Designing a minibinder against ribosomal protein uL18

The starting design is a helical minibinder of 92 residues, set against the strands and neighbouring loops of bacterial large ribosomal subunit protein uL18.

Target: MRSKSTNKKKSSERRQKRVRQKIQGTPERPRLSVYRSLGQIYAQLIDDLTQKTLLSVSSLTPELVKELTEKDNKNQMARKVGLYLAKSALEKGIVNVVFDRNRYIYHGRVKALAEGAREGGLKF

Starting design: SADEAIDEIFDDAADRYGISDDAVDELKEAGKELYEKFNKLGLGERFLDYLEIMIRNGNLRLHLEDFDKTVKYYLGPDEKAAKKIIKILKAQ

The predicted pose of the binder on its target:
């Protein structure tokens, strides 16, 4: 039922627009965009003016893989992602960001990532 | 299963990006090949989640830059399965 699926997507897209509209990153204040799945969380620093990813960190980031253990729960992993992202950003001279939670509620892994990023020195 | 997850992810990609049935089949085969290689490194579940994020969360072009670098790091610069995925998805 393609039309039912299309209508559902259209409604969902409108809700997302209202919640997070006009979150844009610049070179001076990049957008910290968060994505999550059932098991992982992933973050990027994005310059929306040039449509370039300045930095990205995930559970497959080599330096971070060494820090992630099977004992880490999902929130602990998300915090480590945020912390590593922040440290990497500071090495590139990026301190101020705009947090973009996308369609996710500020809770759980999304919150843990943000707290890790603040602990690592990012301001938002 | 991993195969079922990969099938579902790329079926969703086909709907989102208007990818032909033949190209979708190529994506599924390549994705399963990459999964097996990452699984041998102990990273299979992380790869599945990574693939899901890349396909289902917007801005595919930006995700493909990271995907290319990640695969090159773990599997080398000449991984044919990754090149196929990138080529097909970049055409969007």
């Amino acid at each position: 039922m393609r039309s039912k699926s299309t209508n559902k997507k259209k409604s969902s897209e409108r809700r997302q627009k209202r919640v997070r509209q006009k979150i844009q990153g610049t070179p001076e204040r990049p957008r910290l965009s968060v994505y999550r799945s059932l098991g992982q969380i992933y973050a990027q620093l994005i310059d929306d003016l040039t449509q370039k990813t300045l930095l990205s960190v995930s559970s497959l980031t080599p330096e971070l893989v060494k820090e992630l253990t099977e004992k880490d729960n999902k929130n602990q992993m998300a915090r480590k992602v945020g912390l590593y992202l922040a440290k990497s950003a500071l090495e590139k001279g990026i301190v101020n960001v705009v947090f973009d939670r996308n369609r996710y509620i500020y809770h759980g892994r999304v919150k843990a990532l943000a707290e890790g990023a603040r602990e690592g020195g990012l301001k938002f | 299963s991993a195969d079922e997850a990969i099938d579902e992810i790329f079926d969703d990609a086909a709907d989102r990006y208007g990818i032909s049935d033949d190209a979708v089949d190529e994506l599924k085969e390549a994705g399963k090949e990459l999964y097996e290689k990452f699984n041998k490194l102990g990273l299979g579940e992380r790869f599945l989640d990574y693939l899901e994020i890349m396909i289902r969360n917007g801005n595919l072009r930006l995700h493909l830059e990271d995907f290319d670098k990640t695969v090159k790091y773990y599997l080398g610069p000449d991984e044919k399965a990754a090149k196929k995925i990138i080529k097909i998805l970049k055409a969007q």

Binder helices 3 and 4 form the interface. Binder residues L43, R46, Y50 and T70 gather around target L60, while I53, H63 and D66 meet target Y42. All complexes here are modelled and all binding outcomes are predicted from them, with nothing measured. Replacements are always in the binder, and each mutant is made from, and compared with, the best design so far.

1. D49E+Y50R+T70N alters an aspartate lying against target S37, G39 and Q40, and two residues touching target L60. The mutant is a poorer predicted binder. It has no reliable placement, possibly because arginine and asparagine make poor partners for a leucine.

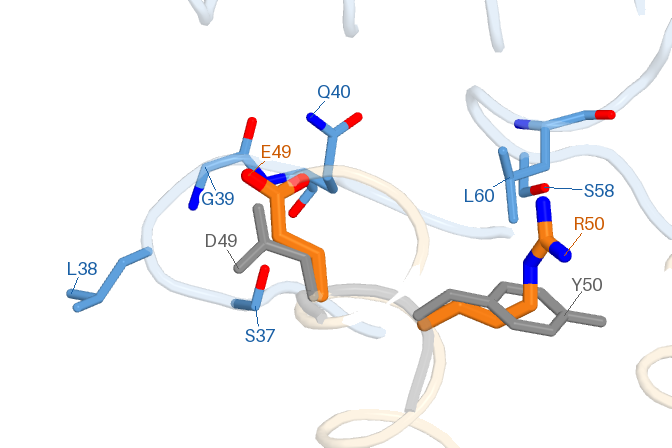
D49E and Y50R overlaid on the earlier pose, with old side chains gray, new ones orange, and target residues including S37 and L60 blue. Here and below, any dashes link polar atoms that lie close in one sampled model; the text counts only contacts that most of the models share.

2. In R16L+E52D+L62D, the first two positions only graze the target, whereas L62 rests on target I46 and K52. This scores below the starting design. The pose is uncertain, but a carboxylate beside an isoleucine is a plausible cost.

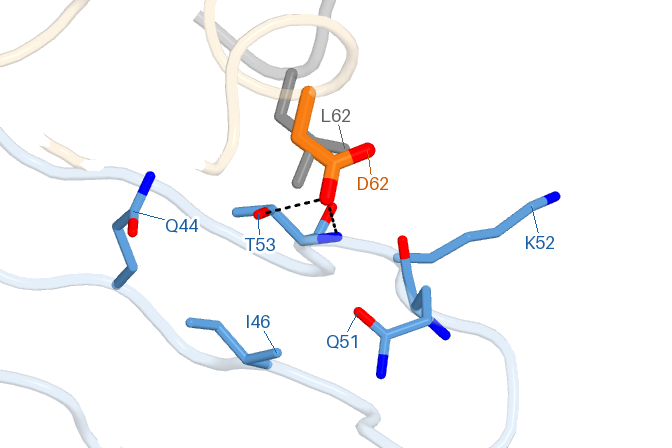
L62D beside target I46, K52 and T53.

3. D15W+Y73F changes an aspartate with no lasting contact and a tyrosine touching target P62. The result is a predicted loss. No dependable pose emerges, and the cause is unclear.

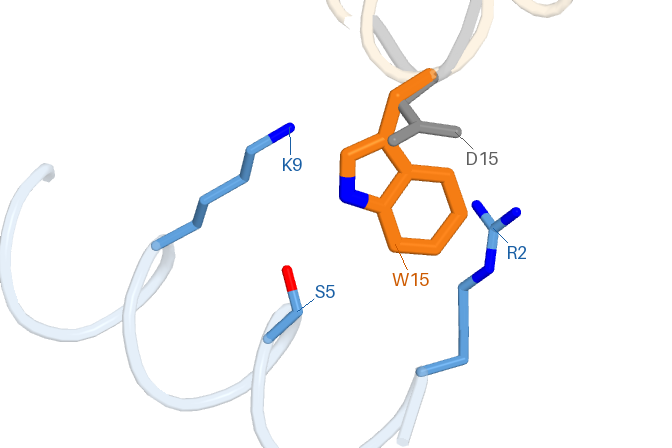
D15W overlaid near target R2, S5 and K9.

4. F47L+E52K+E65R replaces residues that brush target L60, S37 and T53, respectively. It is expected to reduce affinity. Its contacts are uncertain, though turning two acids into bases may disfavor a target rich in lysine and arginine.

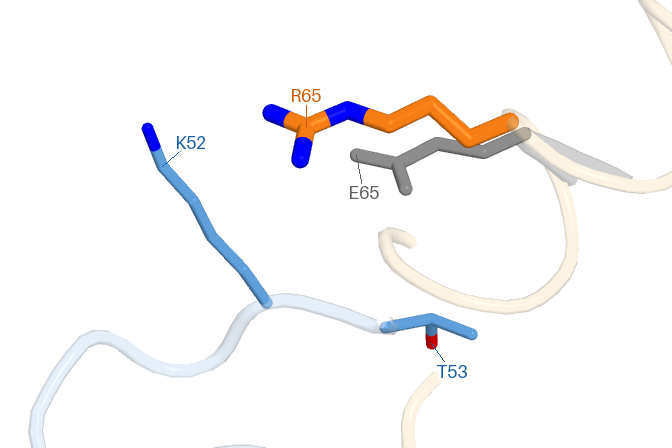
E65R beside target K52 and T53.

5. L43I+R46K+D66N involves a leucine on target L60, an arginine hydrogen-bonded to the backbone of target S59, and an aspartate bonded to target S56. The mutant scores below the start and has no convincing pose. Even conservative replacements alter shape and hydrogen bonding, which may matter here.

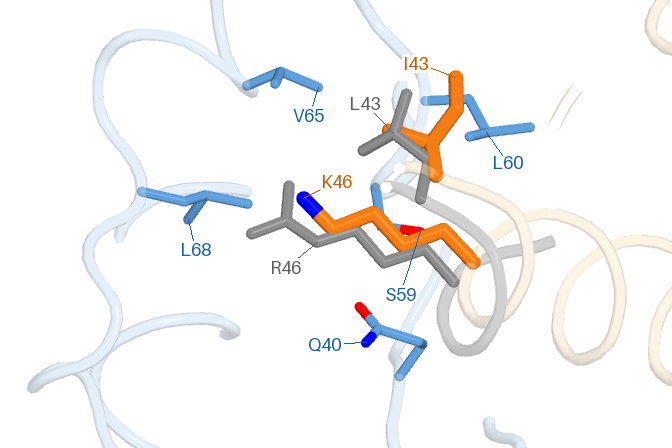
R46K and L43I near target S59, L60 and V65.

6. In R46Q+E52Q+Y74W, R46 and Y74 bond to the target backbone at S59 and L60, while E52 is peripheral. Predicted binding is poorer. The placement is unreliable; perhaps the shorter glutamine and the hydroxyl-free tryptophan cannot keep those bonds.

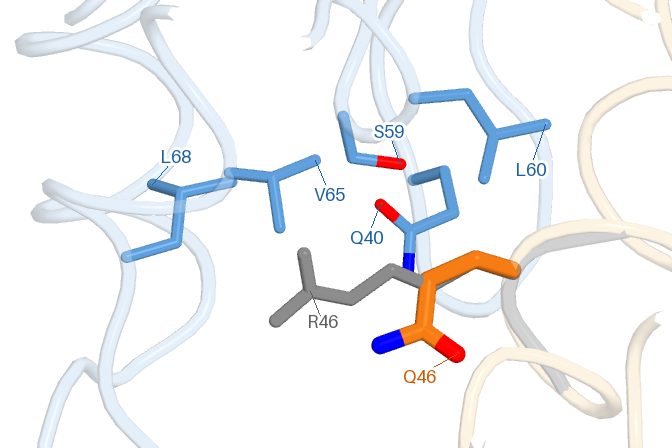
R46Q overlaid near target Q40, S59 and L60.

7. R16K+R46D+L62D changes a marginal neighbour of target K9, the arginine at target S59 and the leucine on target I46. A predicted loss follows, without a clear pose. Short, charged aspartates probably supply neither the arginine's reach nor the leucine's packing.

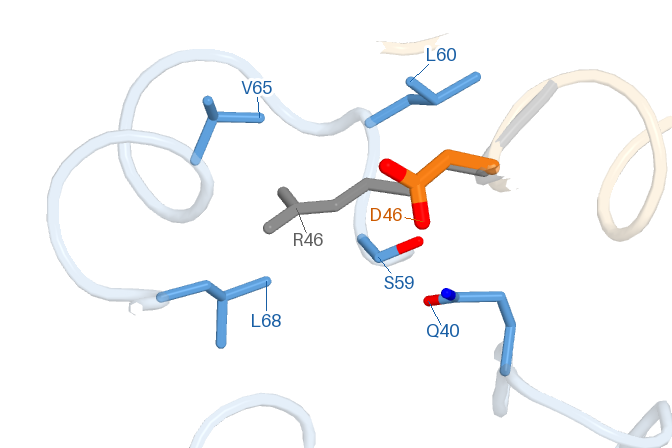
R46D overlaid near target S59, L60 and L68.

8. In E52D+K69Q+T70I, only T70 has a substantial contact, with target L60. The mutant scores about level with the start, which is retained. I70 stays on that leucine as the pose shifts. Binder L62 gains backbone hydrogen bonds to target Q44 and T53, while binder D66 loses its bond to target S56, so the changes may cancel.

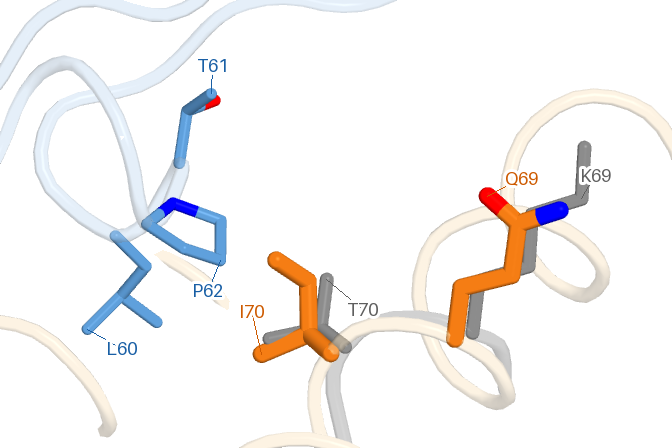
T70I and K69Q near target L60, T61 and P62.

9. D3N+L43Y+T70I changes a residue off the interface and two that touch target L60. This is a better predicted binder, and all three replacements carry forward. Y43 and I70 both meet L60, and the larger tyrosine also reaches target V65. Fuller coverage of this nonpolar patch may explain the gain, though no replacement is tested alone.

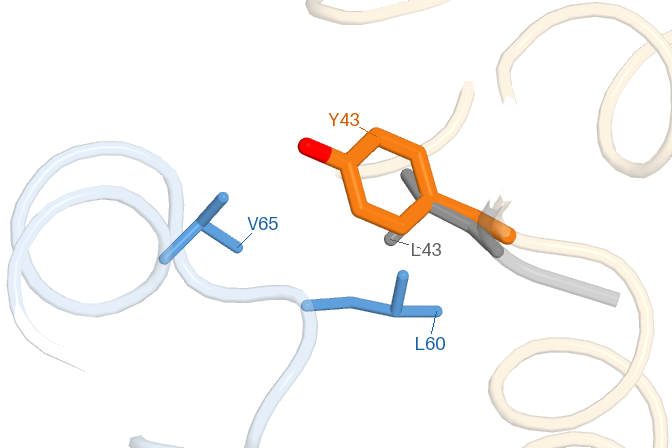
L43Y beside target L60 and V65.

10. D49M+L62A replaces the aspartate at the target's S37 loop and the leucine on target I46, K52 and T53. The predicted loss is large. No trustworthy pose remains, plausibly because a polar contact and a hydrophobic anchor go together.

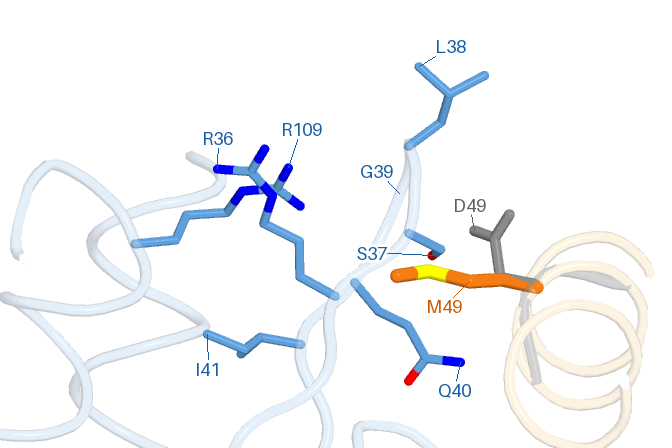
D49M overlaid near target S37, G39 and Q40.

11. In Y50F+H63I, the tyrosine lies on target S58 and L60, and the histidine touches target Y35 and hydrogen-bonds to target Y42. The pair is expected to enhance affinity and joins the best design so far. F50 adds a contact with Y42, I63 also rests on that ring, and binder D49 gains a bond to target S37. The ring seems to prefer nonpolar neighbours at these positions.

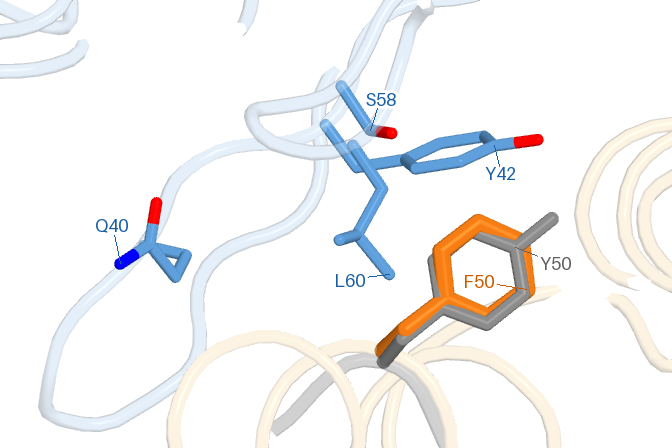
Y50F among target Y42, S58 and L60.

12. D25N+K28I+N57Y alters two helix 2 residues without steady contacts, and an asparagine bonded to target R103 and the backbone of target R36. It scores below the best design so far. Y57 bonds to R103 through its own backbone and loses the R36 bond, but these contacts do not establish the cause.

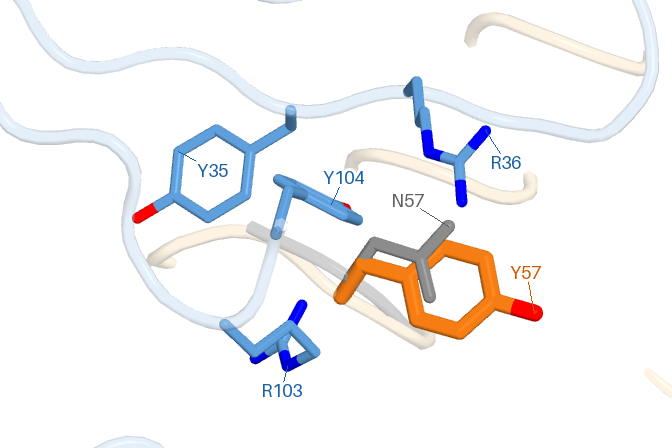
N57Y near target R36 and R103, with the old binder overlaid on the new pose.

13. I53Y+L62A changes the isoleucine on target R36, S37 and Y42, and the leucine on target I46 and K52. This is a far poorer predicted binder. The pose shifts, Y53 meets target Y35 and Y42, and A62 touches only target T53, without the earlier backbone bonds. Enlarging one anchor while shrinking another probably spoils the fit.

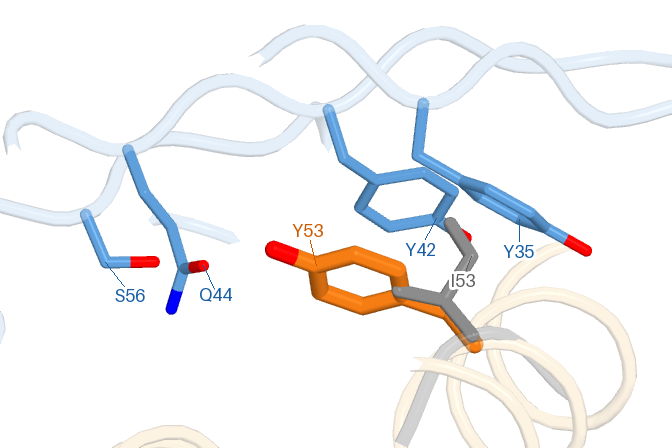
I53Y near target Y35 and Y42, with the old binder overlaid.

14. K32R+N57Y+E79D changes two residues away from the interface and the asparagine linked to target R36 and R103. The outcome is a predicted gain, and all three are kept. Y57 bonds to R103 through its backbone, and binder I53 regains target Y35. Both also happen in mutant 12, so they do not explain the opposite outcomes.

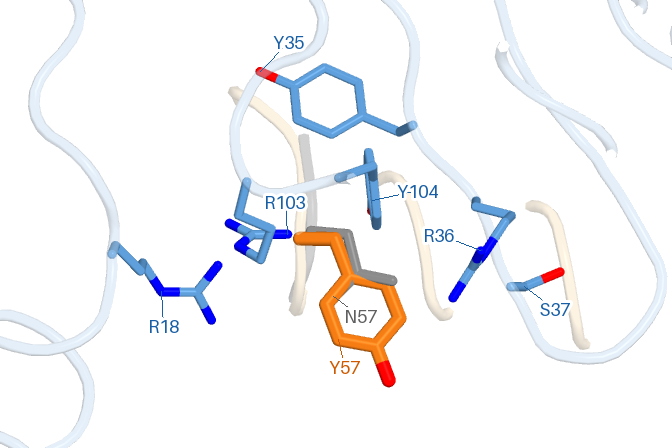
N57Y near target Y35, R103 and Y104, with the old binder overlaid.

15. In N59A+D66S, the asparagine skims target Y35, while the aspartate bonds to target Y42 and touches target S56. The mutant scores far below the best design so far. Its pose is unresolved, but serine may be too short to reach the tyrosine.

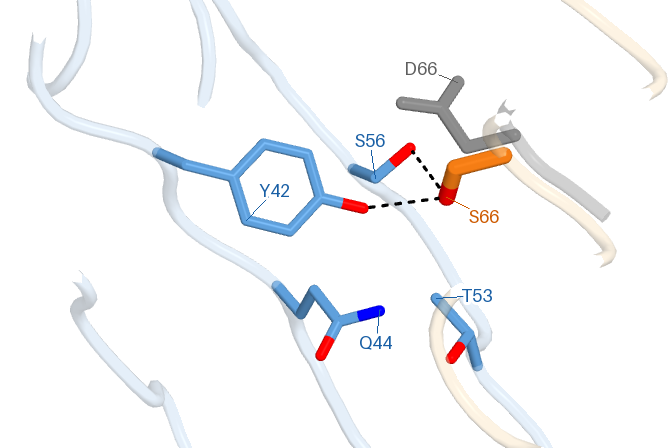
D66S beside target Y42 and S56.

16. Y43E+F47H+D49Y replaces the tyrosine on target L60 and V65, a light contact with L60, and the aspartate bonded to target S37. It is expected to reduce affinity sharply. With no settled pose, charge on the nonpolar patch and bulk against the loop are only suspected causes.

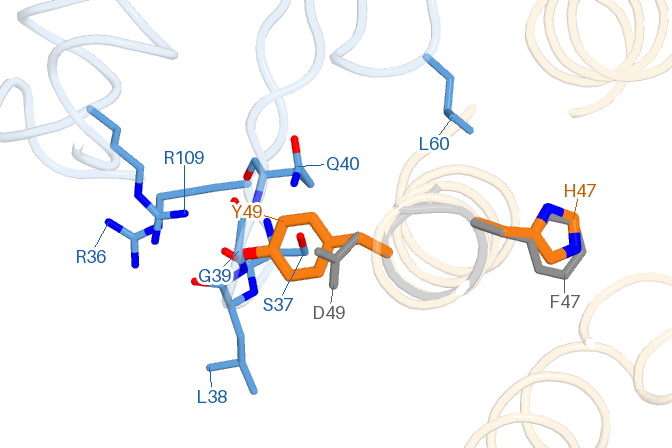
D49Y and F47H overlaid near target S37, G39 and L60.

17. R16F+D49E+F50Y alters an arginine now lacking steady contact, the aspartate at target S37, and the phenylalanine on target Y42, S58 and L60. A large predicted loss results. Yet F16 reaches target R15, E49 adds bonds to the backbone of target G39 and Q40, and Y50 keeps the same neighbours. The contacts do not explain the loss, although burying the added hydroxyl could be costly.

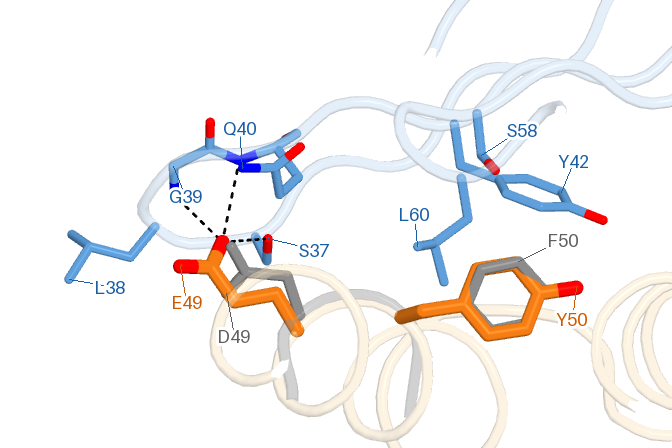
D49E and F50Y near target S37, Q40 and Y42.

18. F50Y+D79E changes the same phenylalanine and a loop residue off the interface. Predicted binding is far poorer. Y50 loses contact with target S58, and binder L62 loses its backbone bonds to target Q44 and T53. Together with mutants 11 and 17, this suggests that a hydroxyl is unwelcome at position 50.

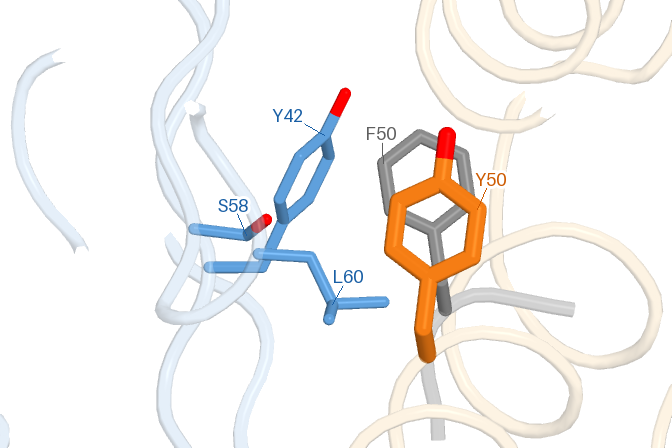
F50Y among target Y42, S58 and L60.

The best design overall is mutant 14, a far better predicted binder than the start, with a confidently modelled interface. It carries D3N+K32R+L43Y+Y50F+N57Y+H63I+T70I+E79D.

Final design: SANEAIDEIFDDAADRYGISDDAVDELKEAGRELYEKFNKLGYGERFLDFLEIMIRYGNLRLILEDFDKIVKYYLGPDDKAAKKIIKILKAQ

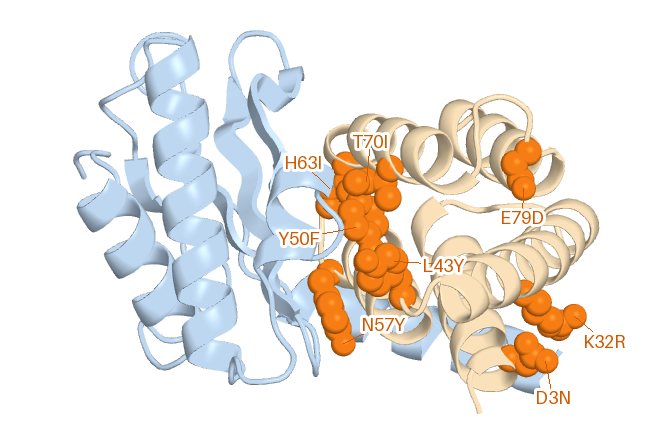
The final complex, with the target pale blue, the binder pale orange and side chains that differ from the start as orange spheres.

The predictions favor a binder that covers target L60, V65 and Y42 with aromatic and aliphatic side chains, here binder Y43, F50, I53, I63 and I70, and that sets binder L62 against target I46. Around this core they favor polar groups of the proper reach: binder R46 and Y74 for the target backbone at S59 and L60, binder D49 for target S37, and binder D66 for target Y42. Because the replacements come in groups, each preference is an inference. On that basis, the predictions favor avoiding a hydroxyl or charge at binder position 50, an acid at 43 or 62, extra bulk at 49 or 53, and shorter side chains at 46, 62 or 66.